Client: The target is a monooxygenase from Acetobacteraceae, with this sequence: MADGPVVIFVDFANHDFSAERTEALKPMAEEIGRAPGFLWKIWTEDRQAGRAGGVYLFSSRALAETYVEAHRLRLAKRGVHEMVAEYRSINATLSAINHAPVGQLPSGQ

The starting binder is a nanobody: QVQLVESGGGLVQAGGSLRLSCAASGFTVGKDSIYWYRQAPGKEREWVAAILLILHKPEYADSVKGRFTISRDNAKNTVYLQMNSLKPEDTAVYYCYVSLRQVYWGQGTQVTVSA

This is the structural model for those sequences.
């Protein structure tokens, strides 16, 4: 089974976009960075829709799934109930043309 | 299609017990994490318990630890919430919940705990 890097999209309701919320989340951001398989995360917000979330790169699907289960529970304990997560594999050839920060993936080159 | 149906709610005196059931169809209970939530009148929906697939560990909100037990029966494709030592503050509509490609909620079952 070829378990190359995977991208995760996470999305949930959020109504606090204050600088105080950002400061309060810094310890969680540090903890997330220590998750097995974690490579990077872009924290995302949509103030108009009242949504927050992230785009992540993980080294494998299995490690990403473990993270998502733990993160959903962590958010549930904080009152966030409808965390949605989607997984996508990466087109290495096209991503390399645009210099995406996903590293060099195996290809038939 | 995915469907969750809660049952087993009712009226019970403080200190009593109830067992809630969440019968699932359209997915396999043993292959995903399933959560119980509750919503008391005038309050926001809050998480109560979860039975996790990967971590293989039940988890509970602090307010119910030691009193509630989540379990599943894969043969019946059903998840249970055993609620012991019930208190008036446990009065709520109880929902089961799963997140697959999208979020699914059951329609809820009412639990009323009289003083």
């Amino acid at each position: 089974m070829a378990d190359g890097p995977v991208v995760i999209f996470v999305d949930f309701a959020n109504h606090d976009f204050s600088a105080e919320r950002t400061e309060a989340l810094k310890p969680m951001a540090e903890e997330i960075g220590r998750a097995p398989g974690f490579l990077w995360k872009i924290w995302t917000e949509d103030r108009q829709a009242g949504r927050a979330g992230g785009v992540y790169l993980f080294s494998s699907r299995a490690l990403a799934e473990t993270y998502v289960e733990a993160h959903r529970l962590r958010l549930a304990k904080r009152g966030v109930h409808e965390m949605v997560a989607e997984y996508r594999s990466i087109n290495a050839t096209l991503s390399a043309i645009n210099h995406a920060p996903v590293g060099q993936l195996p290809s038939g080159q | 299609q995915v469907q969750l149906v809660e049952s087993g709610g009712g009226l019970v005196q403080a200190g009593g017990s109830l067992r809630l059931s969440c019968a699932a169809s359209g997915f396999t209970v043993g292959k995903d994490s399933i959560y119980w939530y509750r919503q008391a009148p005038g309050k926001e929906r809050e998480w109560v318990a979860a039975i996790l697939l990967i971590l293989h560990k039940p988890e509970y909100a602090d307010s119910v630890k030691g009193r509630f037990t989540i379990s599943r029966d894969n043969a019946k494709n059903t998840v249970y919430l055993q609620m012991n030592s019930l208190k008036p503050e446990d009065t709520a509509v109880y929902y089961c919940y799963v997140s697959l490609r999208q979020v699914y909620w059951g329609q809820g079952t009412q639990v009323t705990v009289s003083a």

How does it sit on the target?

Consultant: The structures are computed rather than measured, and so is every verdict on whether a substitution strengthens, weakens or maintains binding. Numbering runs sequentially along each chain, without an antibody scheme.

The nanobody covers a helical stretch of the target, from E65 to K77, and the loop after it. Target E69 takes hydrogen bonds from binder S33 in CDR1 and from the CDR2 backbone at L53, I54 and L55, while L52 and I54 pack against it. Farther along, binder Y35 and S99 meet target R72, W47 lies across L73, A76 and K77, and E59 touches L73. The target's loop residues H81 and E82 rest against framework residues Y37, R45 and W105 and CDR3 residues Y97 and V103.

Client: What happens with L53V and I54G together in CDR2?

Consultant: Predicted affinity decreases sharply. Both starting residues bond to target E69 through their backbones, and I54 also packs against E65, T66 and E69. The new design has no reliable placement on the target. Glycine removes that packing side chain and may loosen the loop, but this pair cannot separate the effects. The starting design remains the parent sequence, the one we build on and compare against.

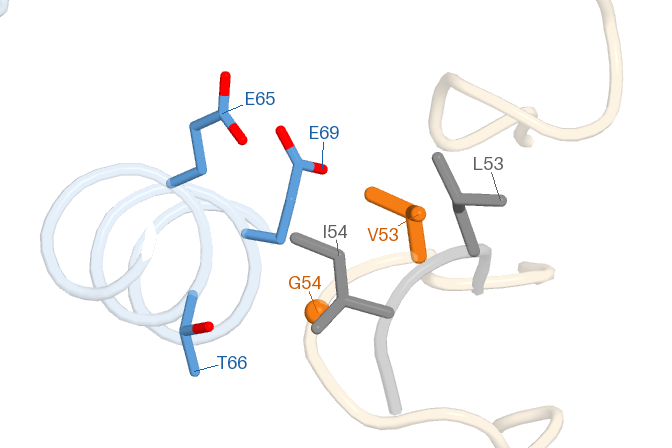
L53V and I54G beside target E65, T66 and E69, with old side chains gray, new ones orange and target residues blue. In every panel, a dashed line is a polar contact in that particular model; the text goes by what most predictions agree on, which may be fewer bonds.

Client: And V103N, in CDR3?

Consultant: Predicted binding is improved, and N103 enters the parent sequence. Asparagine packs against target E82 just as valine does, so the contacts show no obvious cause. A polar amide may simply be a better neighbor for a charged glutamate.

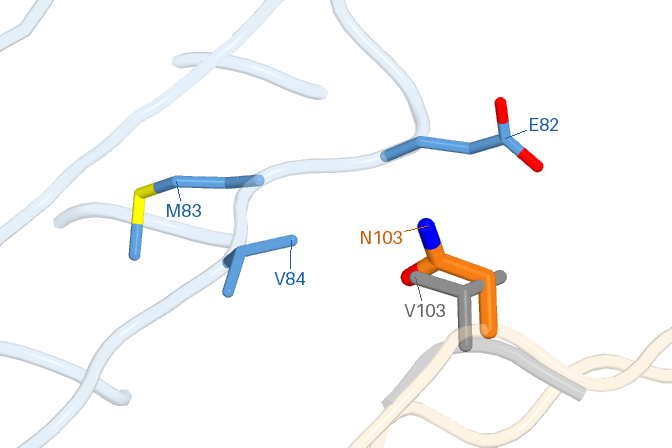
V103N near target E82, M83 and V84.

Client: What does L52H do in CDR2?

Consultant: It is predicted to be strongly deleterious, so leucine stays. L52 packs against target E69, whereas with histidine the complex cannot be modelled with confidence. A rigid, polar ring may fit poorly beside the backbone groups that hold E69.

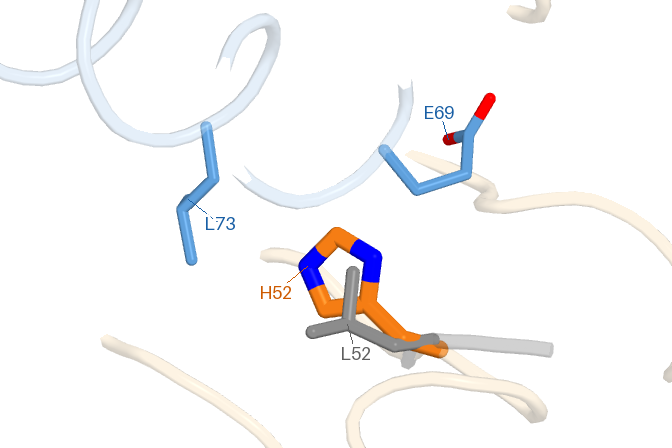
L52H with target E69 and L73.

Client: How about I54V?

Consultant: This design is expected to be a weaker binder and is set aside. Valine keeps the backbone bond to target E69 and the packing on T66 and E69, but being a carbon shorter, it no longer reaches E65. Elsewhere, binder S99 stops packing against target R72.

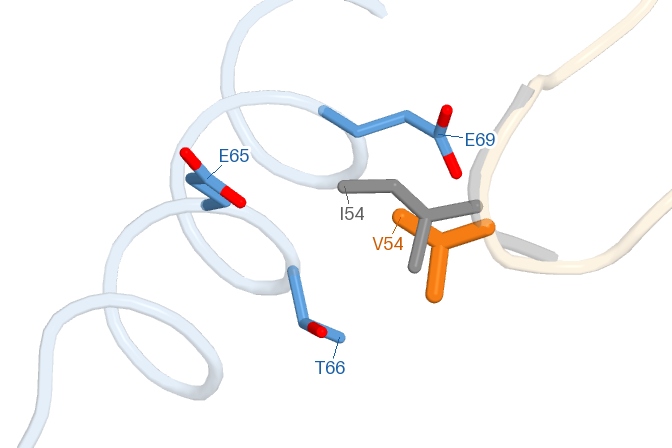
I54V alongside target E65, T66 and E69.

Client: What about L52N?

Consultant: Predicted binding is reduced, and the parent sequence stands. Asparagine still packs on target E69 and adds a hydrogen bond to it. However, the backbone bonds from binder L53 and I54 to E69 disappear, as does the one from R45 to target H81. The new bond seems to come at the expense of the existing network.

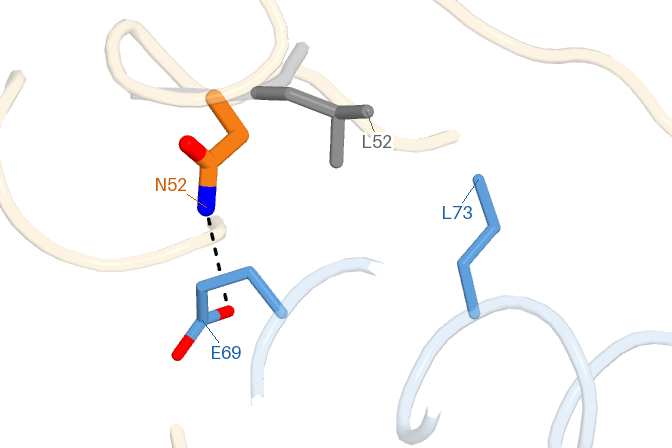
L52N near target E69 and L73.

Client: How does I54K fare?

Consultant: It is predicted to be neutral, so isoleucine is retained. Lysine gives up the packing on target T66, but keeps that on E65 and E69, along with the backbone bond to E69. Its positive tip also forms a salt bridge with E65, which plausibly offsets the loss.

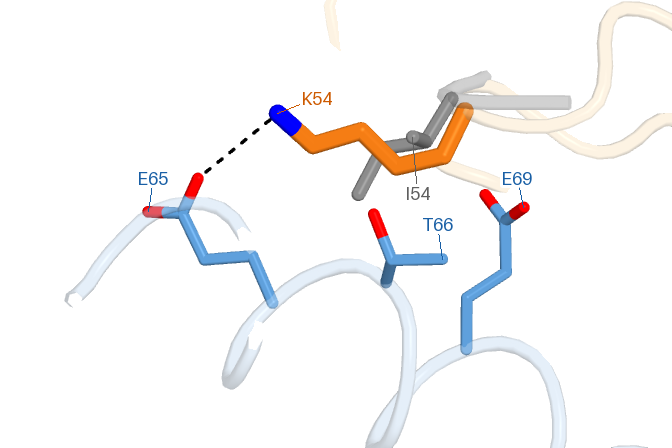
I54K with target E65, T66 and E69.

Client: Suppose I54Y is paired with Y97F in CDR3?

Consultant: The pair is predicted to diminish binding greatly, and neither is kept. In the parent sequence, I54 lies against the target helix and Y97 against E82; here no dependable arrangement emerges. A bulky ring at 54 could crowd the helix, or the missing hydroxyl at 97 could matter, and this design cannot say which.

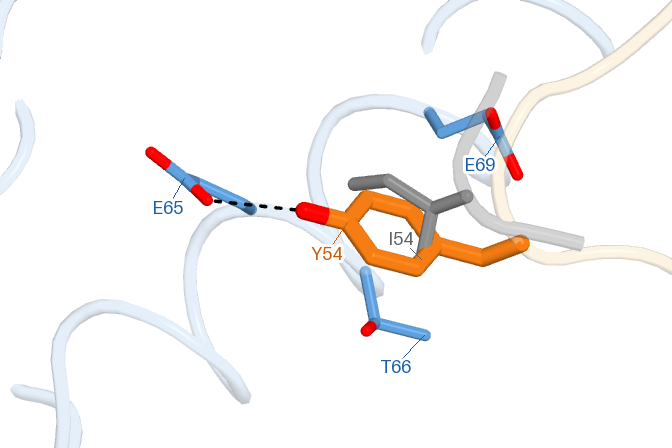
I54Y beside target E65, T66 and E69.

Client: And S33Y in CDR1 with L52K?

Consultant: Predicted affinity decreases, so both are dropped. S33 hydrogen-bonds to target E69 and L52 packs on it, but the position of the altered nanobody is too uncertain to assign new contacts. Lysine might seem a natural partner for glutamate, yet any benefit could be masked by swapping a small serine for a large tyrosine nearby.

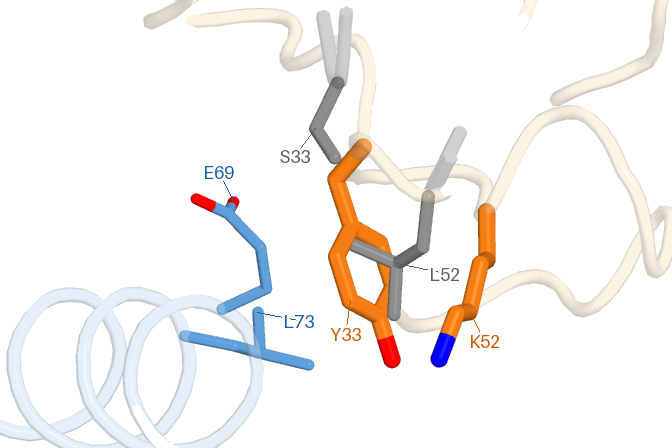
S33Y and L52K with target E69 and L73.

Client: What comes of I54N?

Consultant: This substitution is predicted to be deleterious, leaving the parent sequence as it is. Like valine, asparagine preserves the backbone bond to target E69 and the packing on T66 and E69, but loses E65. That a polar and a nonpolar residue share this loss suggests that reach matters here.

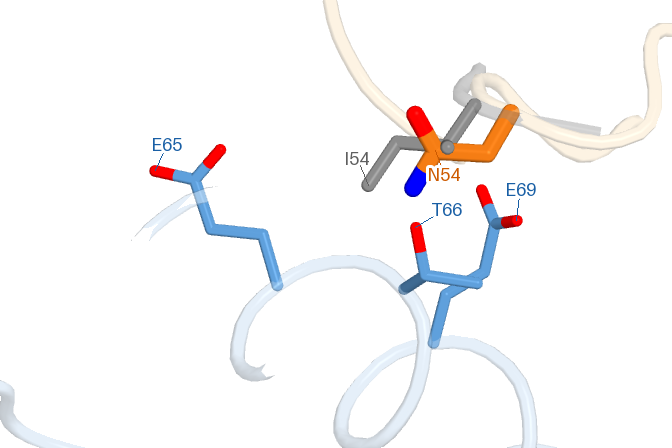
I54N next to target E65, T66 and E69.

Client: What about L52Y combined with S99D in CDR3?

Consultant: The design is expected to be a much weaker binder and goes no further. Besides the packing of L52 on target E69, it puts at risk the hydrogen bonds from S99 to R72 and the M83 backbone. No convincing complex is predicted. Aspartate could in principle pair with R72, but it cannot donate a hydrogen bond as serine does, and tyrosine may be too large at 52. Either could be responsible.

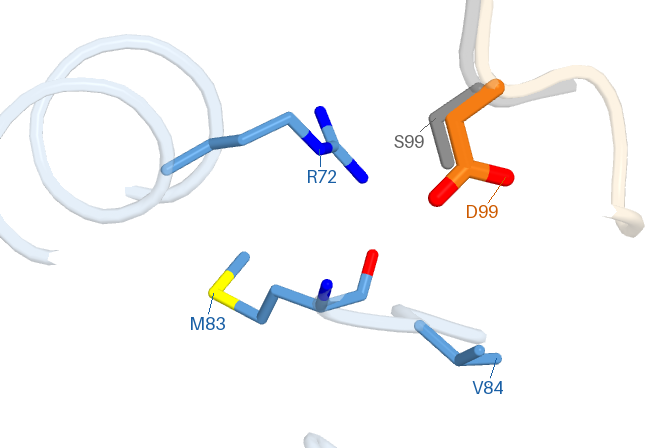
S99D near target R72, M83 and V84, with the variant superimposed on the earlier design's pose.

Client: How does L55W do in CDR2?

Consultant: Predicted binding is greatly reduced, so L55 remains. Its backbone bonds to target E69, while the tryptophan design finds no trustworthy fit. The large indole may keep the loop from settling against the helix.

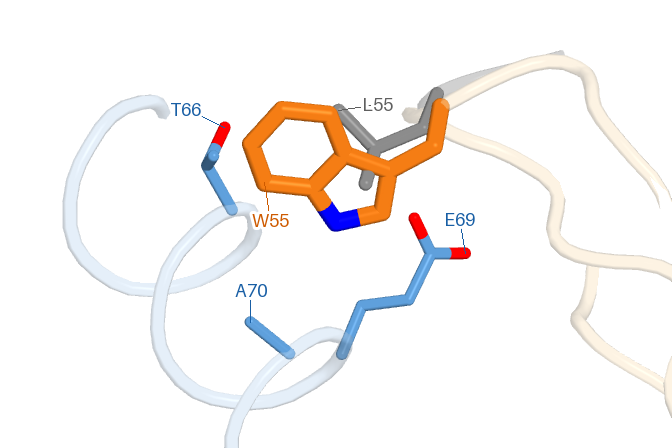
L55W with target T66, E69 and A70.

Client: And I54T?

Consultant: Threonine is predicted to diminish binding and is not adopted. It keeps the backbone bond and packing with target E69 and adds another hydrogen bond there, but loses its packing on both E65 and T66. Extra bonding to E69 apparently does not make up for covering less of the helix.

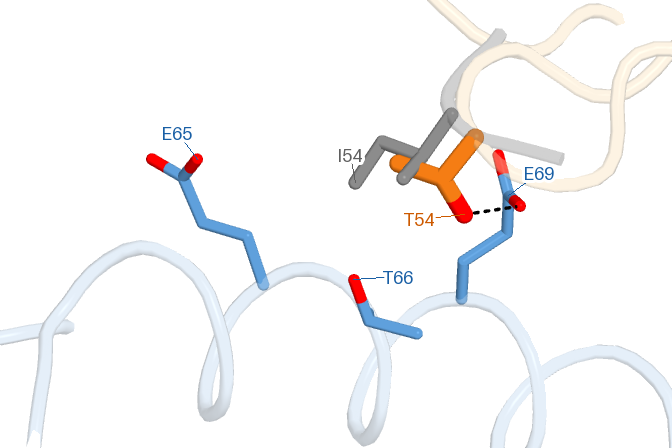
I54T beside target E65, T66 and E69.

Client: What does L53V do alone?

Consultant: Predicted affinity increases, and V53 joins N103 in the parent sequence. The backbone bond to target E69 is unchanged. The gain appears elsewhere, as binder Y35 now packs on target L73 and hydrogen-bonds to its backbone. The smaller, branched valine may let the nanobody seat slightly differently. This also points to glycine as the likely problem in the earlier L53V and I54G pair.

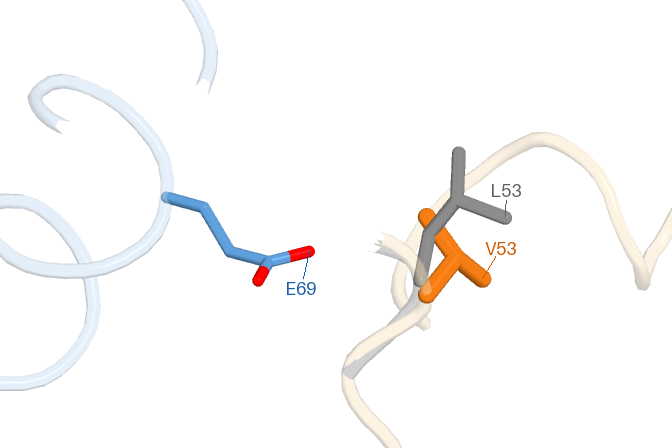
L53V with target E69.

Client: What about D32N in CDR1 together with P58K in CDR2?

Consultant: Together they are predicted to be beneficial, and both are carried forward. Neither position touches the target consistently, before or after, so direct contacts do not explain it. The pair makes the binder more positive, which may suit this glutamate-rich site, and replacing proline could relax the backbone. Neither can be credited individually.

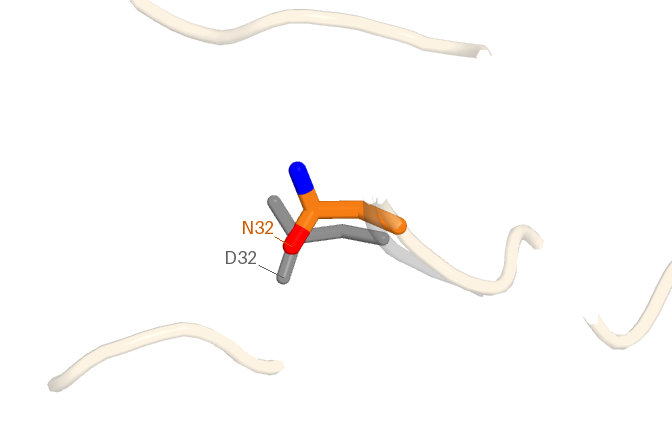
D32N, with no target residue close enough to be drawn.

Client: How does L55T compare?

Consultant: Predicted binding is reduced, and leucine is kept. In the current parent sequence, L55 packs on target A70 as well as bonding to E69 through its backbone. Threonine keeps that bond and adds another to E69, but loses A70. Binder Y35 also loses its hold on target L73, and a salt bridge between binder E59 and target K77 breaks. Leucine seems to help position the wider interface.

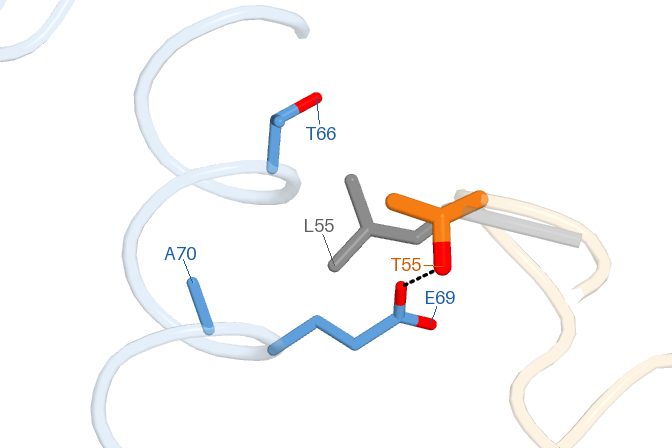
L55T near target T66, E69 and A70.

Client: And E59I, in CDR2?

Consultant: Predicted affinity decreases steeply, so glutamate stays. E59 packs on target L73 and pairs with K77, whereas the isoleucine design has no well-defined binding mode. Isoleucine might suit L73, but it cannot complement the charge of K77, which is a likely cause.

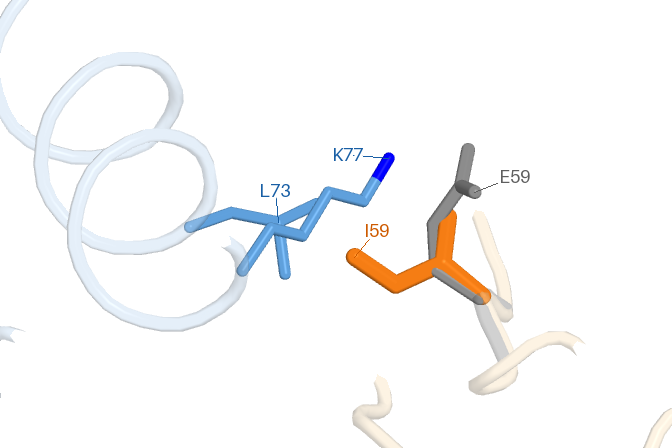
E59I near target L73 and K77, with the variant superimposed on the earlier design's pose.

Client: Which design is best overall?

Consultant: The one carrying D32N, L53V, P58K and V103N. It is expected to be a much stronger binder than the start, and its interface is modelled with confidence. Its sequence is: QVQLVESGGGLVQAGGSLRLSCAASGFTVGKNSIYWYRQAPGKEREWVAAILVILHKKEYADSVKGRFTISRDNAKNTVYLQMNSLKPEDTAVYYCYVSLRQNYWGQGTQVTVSA

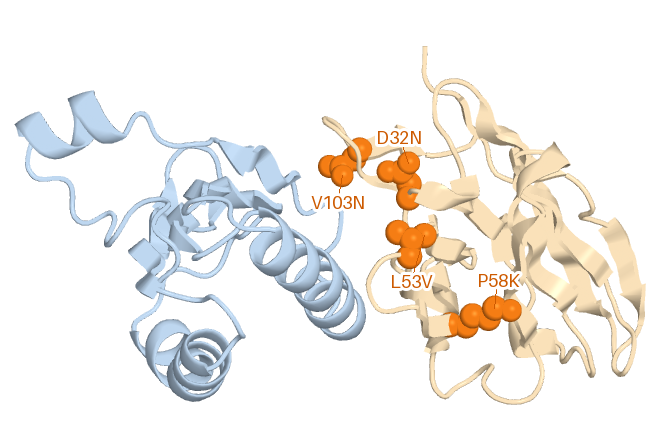
The whole final complex, with the target pale blue, the binder pale orange and the side chains that differ from the start as orange spheres.

Client: So what does this target want from a binder?

Consultant: The predictions favor holding target E69 with binder S33 and the backbone of residues 53 to 55, supported by aliphatic side chains: leucine at 52, valine at 53 and leucine at 55. Position 54 does best with a side chain that reaches target E65, either isoleucine or lysine.

Farther along the helix, the favored design has Y35 and W47 against target L73, acidic E59 opposite K77, and small, polar S99 bonding to R72 and the M83 backbone. Aromatic Y37, Y97 and W105, with R45, meet the H81 and E82 loop. Asparagine is preferred to valine at 103, and in the final model it hydrogen-bonds to the E82 backbone. The N32 and K58 pair is favored despite making no steady contact.

The predictions argue against rings at 52 or 55, shorter side chains at 54, and trading the charge at 59 for a hydrophobic residue. They also discourage small polar residues at 52, 54 or 55 as extra partners for E69, since each such gain comes with contacts lost elsewhere and weaker predicted binding.